# An antibody Fv against a Microbacterium helix-turn-helix protein

The starting design is an antibody Fv directed at an HTH cro/C1-type domain-containing protein from Microbacterium. The structures here are all modelled, so read every effect on binding as a prediction rather than a measurement.

Target: MADAVRSALAASGHTERWLAARASLDRDDLRDKLALRTDFTVTDLADIAVALGIPIASLFPQSSGDVSRASDHQR

Starting design: VH: QVQLVQSGAEVKKPGASVKVSCKASGYTFTDYYIHWVRQAPGQGLEWMGYINPYNGKTEYNQKFKDRVTMTRDTSTSTVYMELSSLRSEDTAVYYCARSIPGLFSFRYWGQGTLVTVSS VL: DVVMTQSPLSLPVTLGQPASISCRSSQSLLKSNGLNRLHWFQQRPGQSPRRLIYKVSSRSSGVPDRFSGSGSGTDFTLKISRVEAEDVGVYYCSQDLEGTATFGGGTKVEIK

Computed backbone of the complex, before any changes:
Amino acid sequence: MADAVRSALAASGHTERWLAARASLDRDDLRDKLALRTDFTVTDLADIAVALGIPIASLFPQSSGDVSRASDHQR
Amino acid sequence: QVQLVQSGAEVKKPGASVKVSCKASGYTFTDYYIHWVRQAPGQGLEWMGYINPYNGKTEYNQKFKDRVTMTRDTSTSTVYMELSSLRSEDTAVYYCARSIPGLFSFRYWGQGTLVTVSS
Amino acid sequence: DVVMTQSPLSLPVTLGQPASISCRSSQSLLKSNGLNRLHWFQQRPGQSPRRLIYKVSSRSSGVPDRFSGSGSGTDFTLKISRVEAEDVGVYYCSQDLEGTATFGGGTKVEIK
Repeated sequence: MADAVRSALAASGHTERWLAARASLDRDDLRDKLALRTDFTVTDLADIAVALGIPIASLFPQSSGDVSRASDHQR
Repeated sequence: QVQLVQSGAEVKKPGASVKVSCKASGYTFTDYYIHWVRQAPGQGLEWMGYINPYNGKTEYNQKFKDRVTMTRDTSTSTVYMELSSLRSEDTAVYYCARSIPGLFSFRYWGQGTLVTVSS
Repeated sequence: DVVMTQSPLSLPVTLGQPASISCRSSQSLLKSNGLNRLHWFQQRPGQSPRRLIYKVSSRSSGVPDRFSGSGSGTDFTLKISRVEAEDVGVYYCSQDLEGTATFGGGTKVEIK
């Protein structure tokens, strides 16, 4: 989840500050989640997906070893 | 490292005023609200209000609206809370706490300042 | 004004046993965006409050996983799966639904 969020944020060109504000997170709380010190909740991922304009499904990690399915996402 | 360091304990007489400071460090002072929360001996937490250090705007709990004033000094990264017309029931520990504007989750707290009001 | 009611007021527990603290609000804390604006704090004897959980279930950094939060709308619960001696203290919920905050009355956790 942290890797998916980090990749999506990088692709967006927005800052962590921007994302934290849009996801109703203290900037240090977002940093803790991205550094794997704390977990993302489903609510966090929903808020982040809305902020970035992406499907929430894209923020869930793919099963390890199932690379071919990842390239065929319907959205 | 984020810190909120408050001024020392105060002893006041009824009818006086007290001004407590909260010095912020380790972050951009104007990006976050500073709240004040008090706790009378043996009692729970009571939210008093906040100040937006960027523009100085405040929101007060209606209970304290007529007696509380919050100010800030951006050059020293310090917030002040002044409570006037003190009564014995104002005896409490006064805490400052930080939040983002969009969510009052209070990740960081000051160490507290005891204000004692006695005759 | 949103009134926050905690129960029980006092909660004596045996070490190693679970504890459950309830927080109820006088109106729904759920915003139209799906966010429940409910947070939990611990205050150990003689210390400042410490945030445990924010946004119902997000655990703060450094908070053990024996602490968990749940609920929605008006009814919220903090659980300690196995109480340890260091968990003694008073627990508070808070809300910030409409740009102000209020705290619950507190629940004192003691080892019996």

Residues are numbered sequentially along each chain, not by an antibody numbering scheme. The Fv sits over a short target loop, Ser24 to Asp26, and the helices around it. In CDR-H3, heavy-chain Ile100 lies against that loop, while Arg98 forms salt bridges with target Asp26 and Asp28. Heavy-chain Arg107 pairs with target Asp29 and Asp32, and its neighbour Tyr108 rests against target Asp28 and hydrogen-bonds to it. In CDR-H1, heavy-chain Asp31 meets target Arg17 and Arg27.

Light-chain Arg51 and Tyr54, both framework residues, converge on target Asp29. Light-chain Lys55, in CDR-L2, hydrogen-bonds to the target backbone at Ala23 and Ser24 and pairs with target Asp44 and Asp47.

Each round mutates the best design so far, called the parent sequence, and is compared with it.

## The light-chain loops and CDR-H1

Round 1 combines light-chain N33L in CDR-L1 with light-chain S57D in CDR-L2, and predicted affinity increases. Position 33 only grazes target Asp47, whether as asparagine or leucine, and position 57 stays in similarly faint contact with target Thr41. One mutation adds hydrophobic surface and the other a negative charge, but the contacts do not explain the gain, and neither can be credited alone. Both enter the parent sequence.

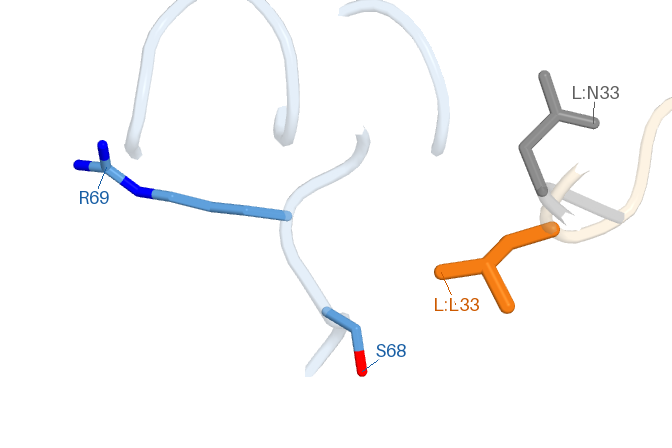
Light-chain N33L near target Ser68 and Arg69, with the old binder laid onto the new pose, the old side chain in gray, the new one in orange and target residues in blue. These views use one predicted model apiece and draw its polar contacts as dashes; only those that persist from model to model count as bonds in the text.

Round 2 makes heavy-chain D31E, and the modelled interaction is about as strong as before. The aspartate forms salt bridges with target Arg17 and Arg27. Glutamate, longer by a methylene, keeps the bridge to Arg17 and lies against that residue, but lets go of Arg27. Keeping a negative charge beside this basic patch may be what matters most. The parent sequence retains Asp31.

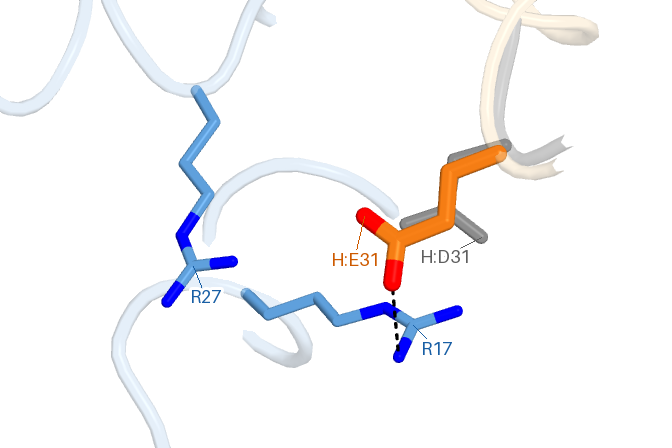
Heavy-chain D31E beside target Arg17 and Arg27.

In round 3, heavy-chain D31Y together with light-chain Y54E lowers predicted affinity sharply. The variant cannot be placed reliably on the target, so we can reason only from what is removed. Tyrosine lacks the charge that heavy-chain Asp31 offers to target Arg17 and Arg27. In the parent sequence, light-chain Tyr54 leans on target Asp29 and hydrogen-bonds to target Lys33, and glutamate would put a negative charge beside that aspartate. Either mutation could be responsible, and both are dropped.

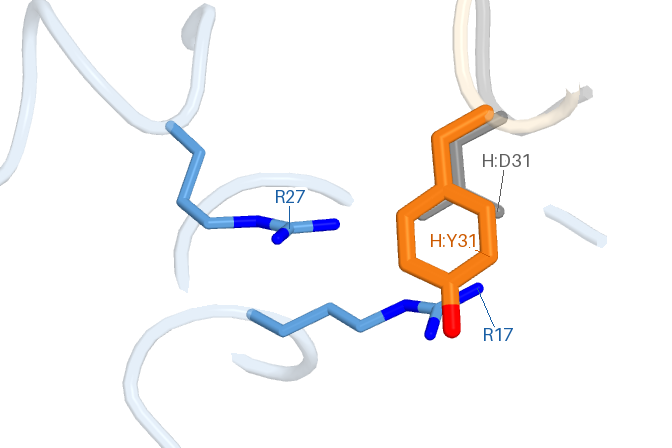
Heavy-chain D31Y near target Arg17 and Arg27, with the variant laid onto the earlier design's pose.

## Around target Ser24, Asp28 and Asp29

With heavy-chain Y108Q in round 4, the modelled interaction gets much weaker. Tyr108 gives target Asp28 both a hydrogen bond and a broad surface to rest against. Glutamine can donate hydrogen bonds too, but it is smaller and more flexible, which suggests that polarity alone cannot replace the ring. No dependable binding arrangement emerges to check this, and Tyr108 stays.

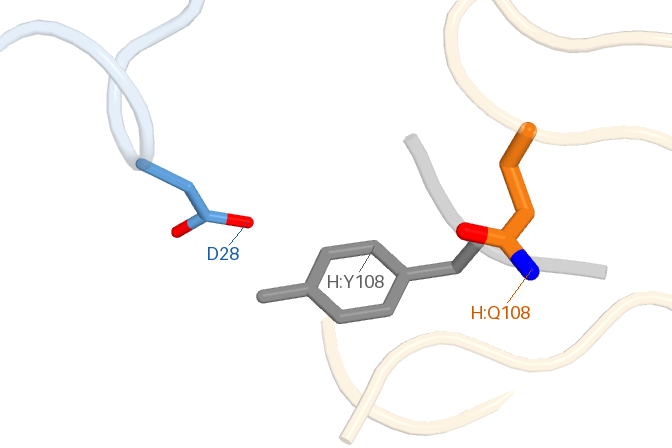
Heavy-chain Y108Q next to target Asp28.

Round 5 tests light-chain Y54Q, and predicted affinity decreases steeply. Glutamine hydrogen-bonds to target Asp29, but gives up the tyrosine's packing there and its bond to target Lys33. Nearby, light-chain Ser58 picks up Lys33 and light-chain Ser61 settles against target Asp32, while light-chain Lys55 loses its hold on the target backbone at Ala23 and Ser24. The ring may help seat this whole stretch of the light chain, and the new contacts do not appear to compensate. The mutation is discarded.

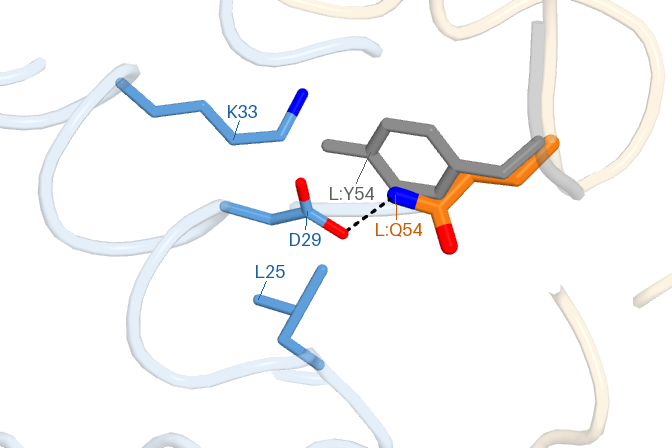
Light-chain Y54Q among target Leu25, Asp29 and Lys33.

Heavy-chain L103K, the CDR-H3 mutation of round 6, makes the modelled interaction far weaker. Lysine actually lies closer against target Ser24 than leucine does, and light-chain Leu35 gains contact with target Thr43. However, light-chain Lys55 again loses its hydrogen bonds to the backbone of target Ala23 and Ser24. A plausible reading is that the added positive charge finds no acidic partner and disturbs the lysine already working there. Leu103 is kept.

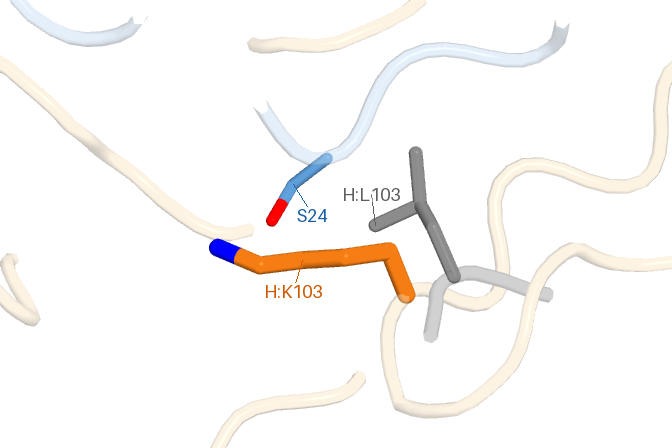
Heavy-chain L103K beside target Ser24.

Round 7 brings light-chain Y54N and a large decrease in predicted affinity. The short asparagine hardly reaches target Asp29 and makes no bond to target Lys33. Light-chain Ser58 takes over Lys33, and light-chain Lys55 loses its backbone bond to target Ala23. As with glutamine, an amide seems unable to fill the space the ring occupies. Tyr54 remains in the parent sequence.

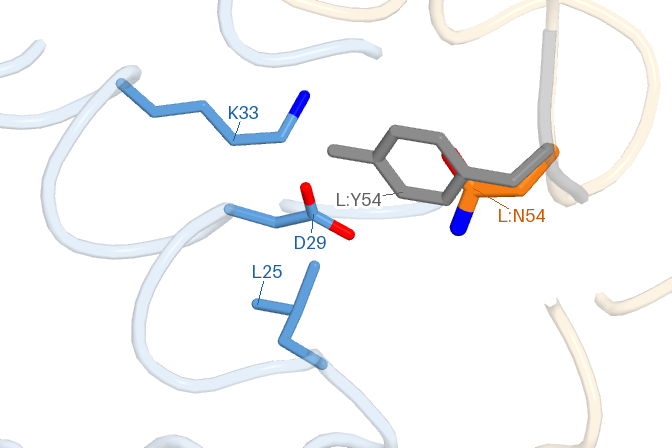
Light-chain Y54N with target Leu25, Asp29 and Lys33.

## The light chain facing target Thr41 to Asp47

Round 8 introduces light-chain L35S in CDR-L1, and the modelled interaction gets stronger. Leucine merely brushes target Ser24, whereas serine hydrogen-bonds to target Asp47. Light-chain Asp57 also settles against target Thr41. A small hydroxyl suits a neighbouring carboxylate, so the gain probably comes from trading a little-used hydrophobic group for a polar partner. Ser35 is carried forward.

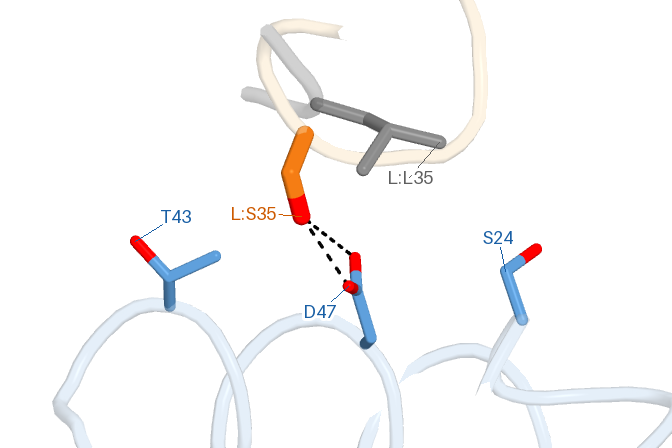
Light-chain L35S near target Ser24, Thr43 and Asp47.

After light-chain S58N in round 9, predicted affinity is essentially unchanged. This CDR-L2 serine sits at the fringe of target Lys33, Thr41 and Asp44, and the longer asparagine reaches far enough to hydrogen-bond to Lys33 and Thr41. Such bonds can yield little overall, because the groups involved must give up bonds to water, and that may be the case here. The parent sequence keeps Ser58.

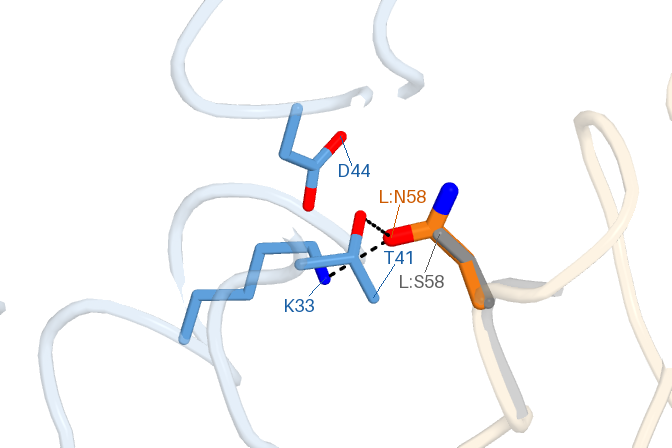
Light-chain S58N facing target Lys33, Thr41 and Asp44.

## CDR-H3 and the neighbouring light-chain framework

Round 10 makes heavy-chain G102Q, and predicted affinity increases. Glycine has no side chain and only skims target Ser24. Glutamine extends along target Ala21 and Ser24, and light-chain Tyr54 now also rests against target Lys33. The new side chain likely fills unused space beside these small target residues, with an uncharged tip that tolerates water. Gln102 joins the parent sequence.

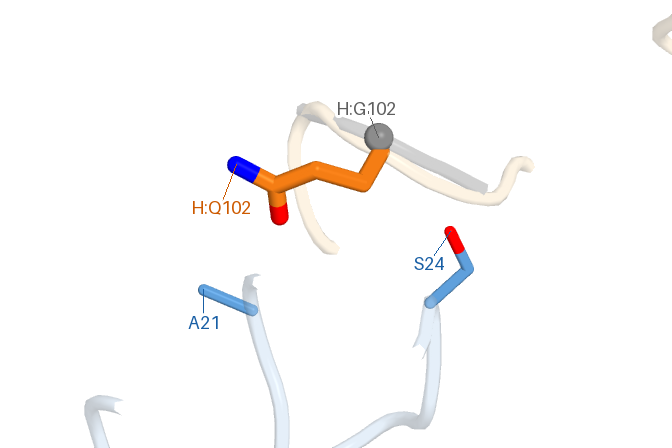
Heavy-chain G102Q alongside target Ala21 and Ser24.

The modelled interaction gets weaker with light-chain Y54I in round 11. Isoleucine makes only glancing contact with target Leu25 and Asp29, and it loses both the packing and the hydrogen bond to target Lys33, which again turns to light-chain Ser58. The decrease is milder than with the amides, though the parent sequence now differs. Taken together, these substitutions suggest that the site favors tyrosine's combination of a flat surface and a distant hydroxyl. Isoleucine is not adopted.

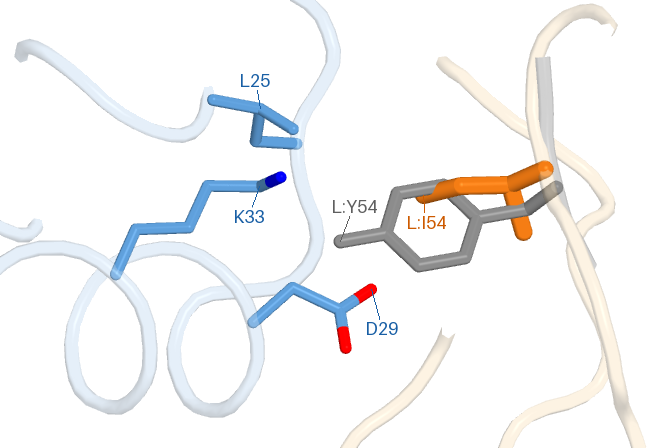
Light-chain Y54I near target Leu25, Asp29 and Lys33.

Round 12 pairs heavy-chain S105A with heavy-chain Y108G, and predicted affinity decreases. Ser105 has only a slight contact with target Asp29, while Tyr108 engages target Asp28 closely, and neither replacement keeps a lasting contact. Heavy-chain Arg107 also loses its bond to the Asp28 backbone, and light-chain Tyr54 no longer lies against target Lys33, although heavy-chain Tyr32 gains a hydrogen bond to target Arg27. Losing the ring would fit round 4, but this pair does not isolate it or explain why the decrease is smaller here. Neither mutation is kept.

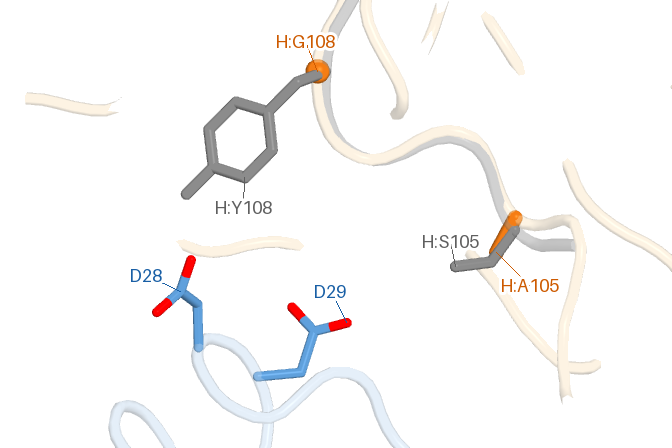
Heavy-chain Y108G and S105A beside target Asp28 and Asp29.

In round 13, heavy-chain I100L makes the modelled interaction much weaker. Leucine covers the same target residues as isoleucine, Ser24, Leu25 and Asp26, and heavy-chain Gln102 even gains a hydrogen bond to the backbone of target Ala21. The contacts therefore do not account for the loss. Isoleucine branches closer to the backbone, which might matter for fit or for the shape of CDR-H3. Ile100 stays.

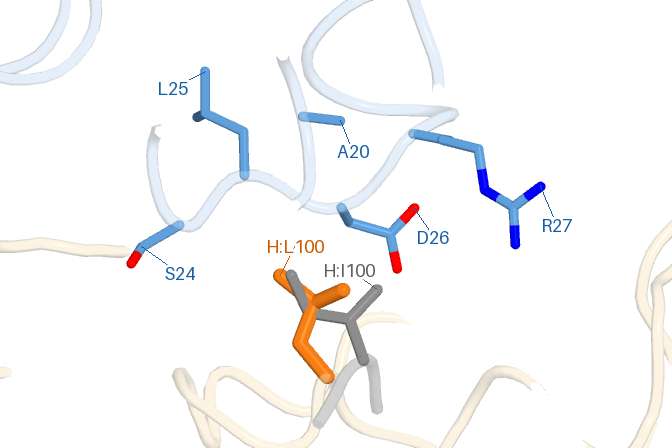
Heavy-chain I100L with target Ala20 and Ser24 through Arg27.

## Charged pairs on the heavy chain

Round 14 repeats heavy-chain D31E on the current parent sequence, and predicted affinity holds about level. This time glutamate keeps the salt bridges to both target Arg17 and Arg27, losing only the aspartate's packing against Arg27. Arginines are long and flexible, which may let them accommodate either acid. Asp31 is retained.

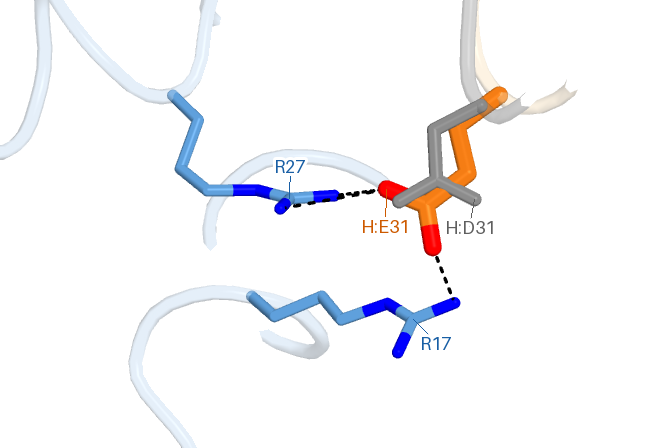
Heavy-chain D31E facing target Arg17 and Arg27.

Round 15 makes heavy-chain R107F, and predicted affinity decreases drastically. Arg107 lies along target Asp28, hydrogen-bonds to its backbone and forms salt bridges with target Asp29 and Asp32. Phenylalanine offers bulk without charge or hydrogen-bond donors, a likely mismatch for this acidic cluster. The variant's position on the target is too uncertain to describe, and the mutation is rejected.

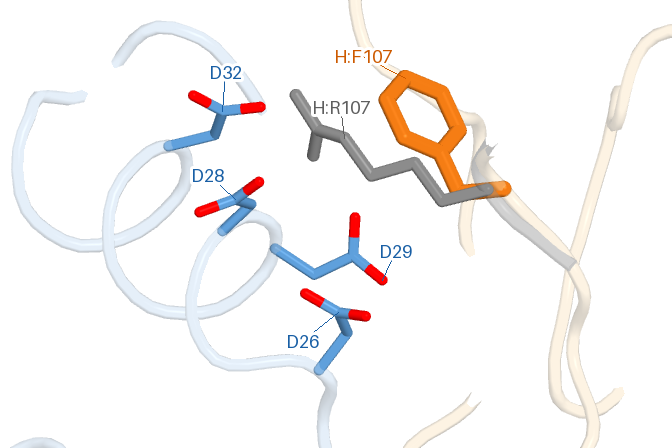
Heavy-chain R107F near target Asp26, Asp28, Asp29 and Asp32.

## What this target wants from a binder

The best design overall comes from round 10 and carries heavy-chain G102Q with light-chain N33L, L35S and S57D. Its predicted affinity is far higher than that of the starting design, and its interface is modelled with confidence.

Final design: VH: QVQLVQSGAEVKKPGASVKVSCKASGYTFTDYYIHWVRQAPGQGLEWMGYINPYNGKTEYNQKFKDRVTMTRDTSTSTVYMELSSLRSEDTAVYYCARSIPQLFSFRYWGQGTLVTVSS VL: DVVMTQSPLSLPVTLGQPASISCRSSQSLLKSLGSNRLHWFQQRPGQSPRRLIYKVDSRSSGVPDRFSGSGSGTDFTLKISRVEAEDVGVYYCSQDLEGTATFGGGTKVEIK

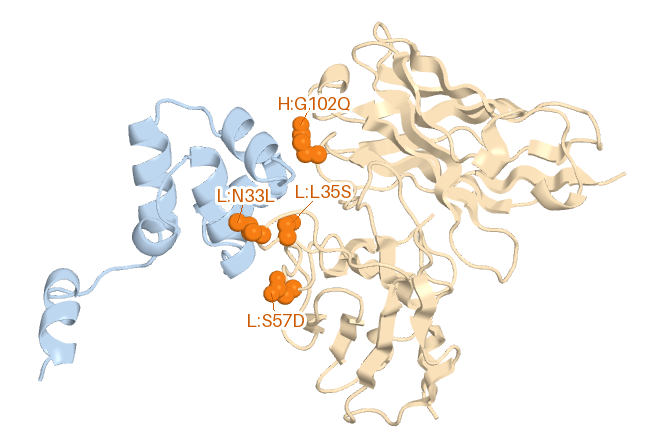
The whole final complex, with the target in pale blue, the binder in pale orange and the side chains that differ from the start as orange spheres.

The predictions favor positive charge against the target's acidic run of Asp26, Asp28, Asp29 and Asp32. Heavy-chain Arg98 and Arg107 and light-chain Arg51 supply it, though only Arg107 is tested by mutation. Target Arg17 and Arg27 call for the opposite charge, and either acid serves at heavy-chain position 31. Tyrosines at heavy-chain 108 and light-chain 54 add both packing and hydrogen bonds beside the acidic run.

Around target Ser24, the models prefer uncharged heavy-chain residues: isoleucine at 100, glutamine at 102 and leucine at 103. Light-chain Lys55 holds the target backbone there and pairs with target Asp47. Serine is favored over leucine at light-chain 35, although its bond to Asp47 is not among the final model's main contacts. Light-chain Leu33 and Asp57 are supported only as a pair.

The predictions argue against replacing either of those tyrosines with a smaller side chain, swapping heavy-chain Arg107 for a hydrophobic ring, or placing lysine at heavy-chain 103. They also warn against assuming that leucine can stand in for isoleucine, or that an extra hydrogen bond will raise predicted affinity.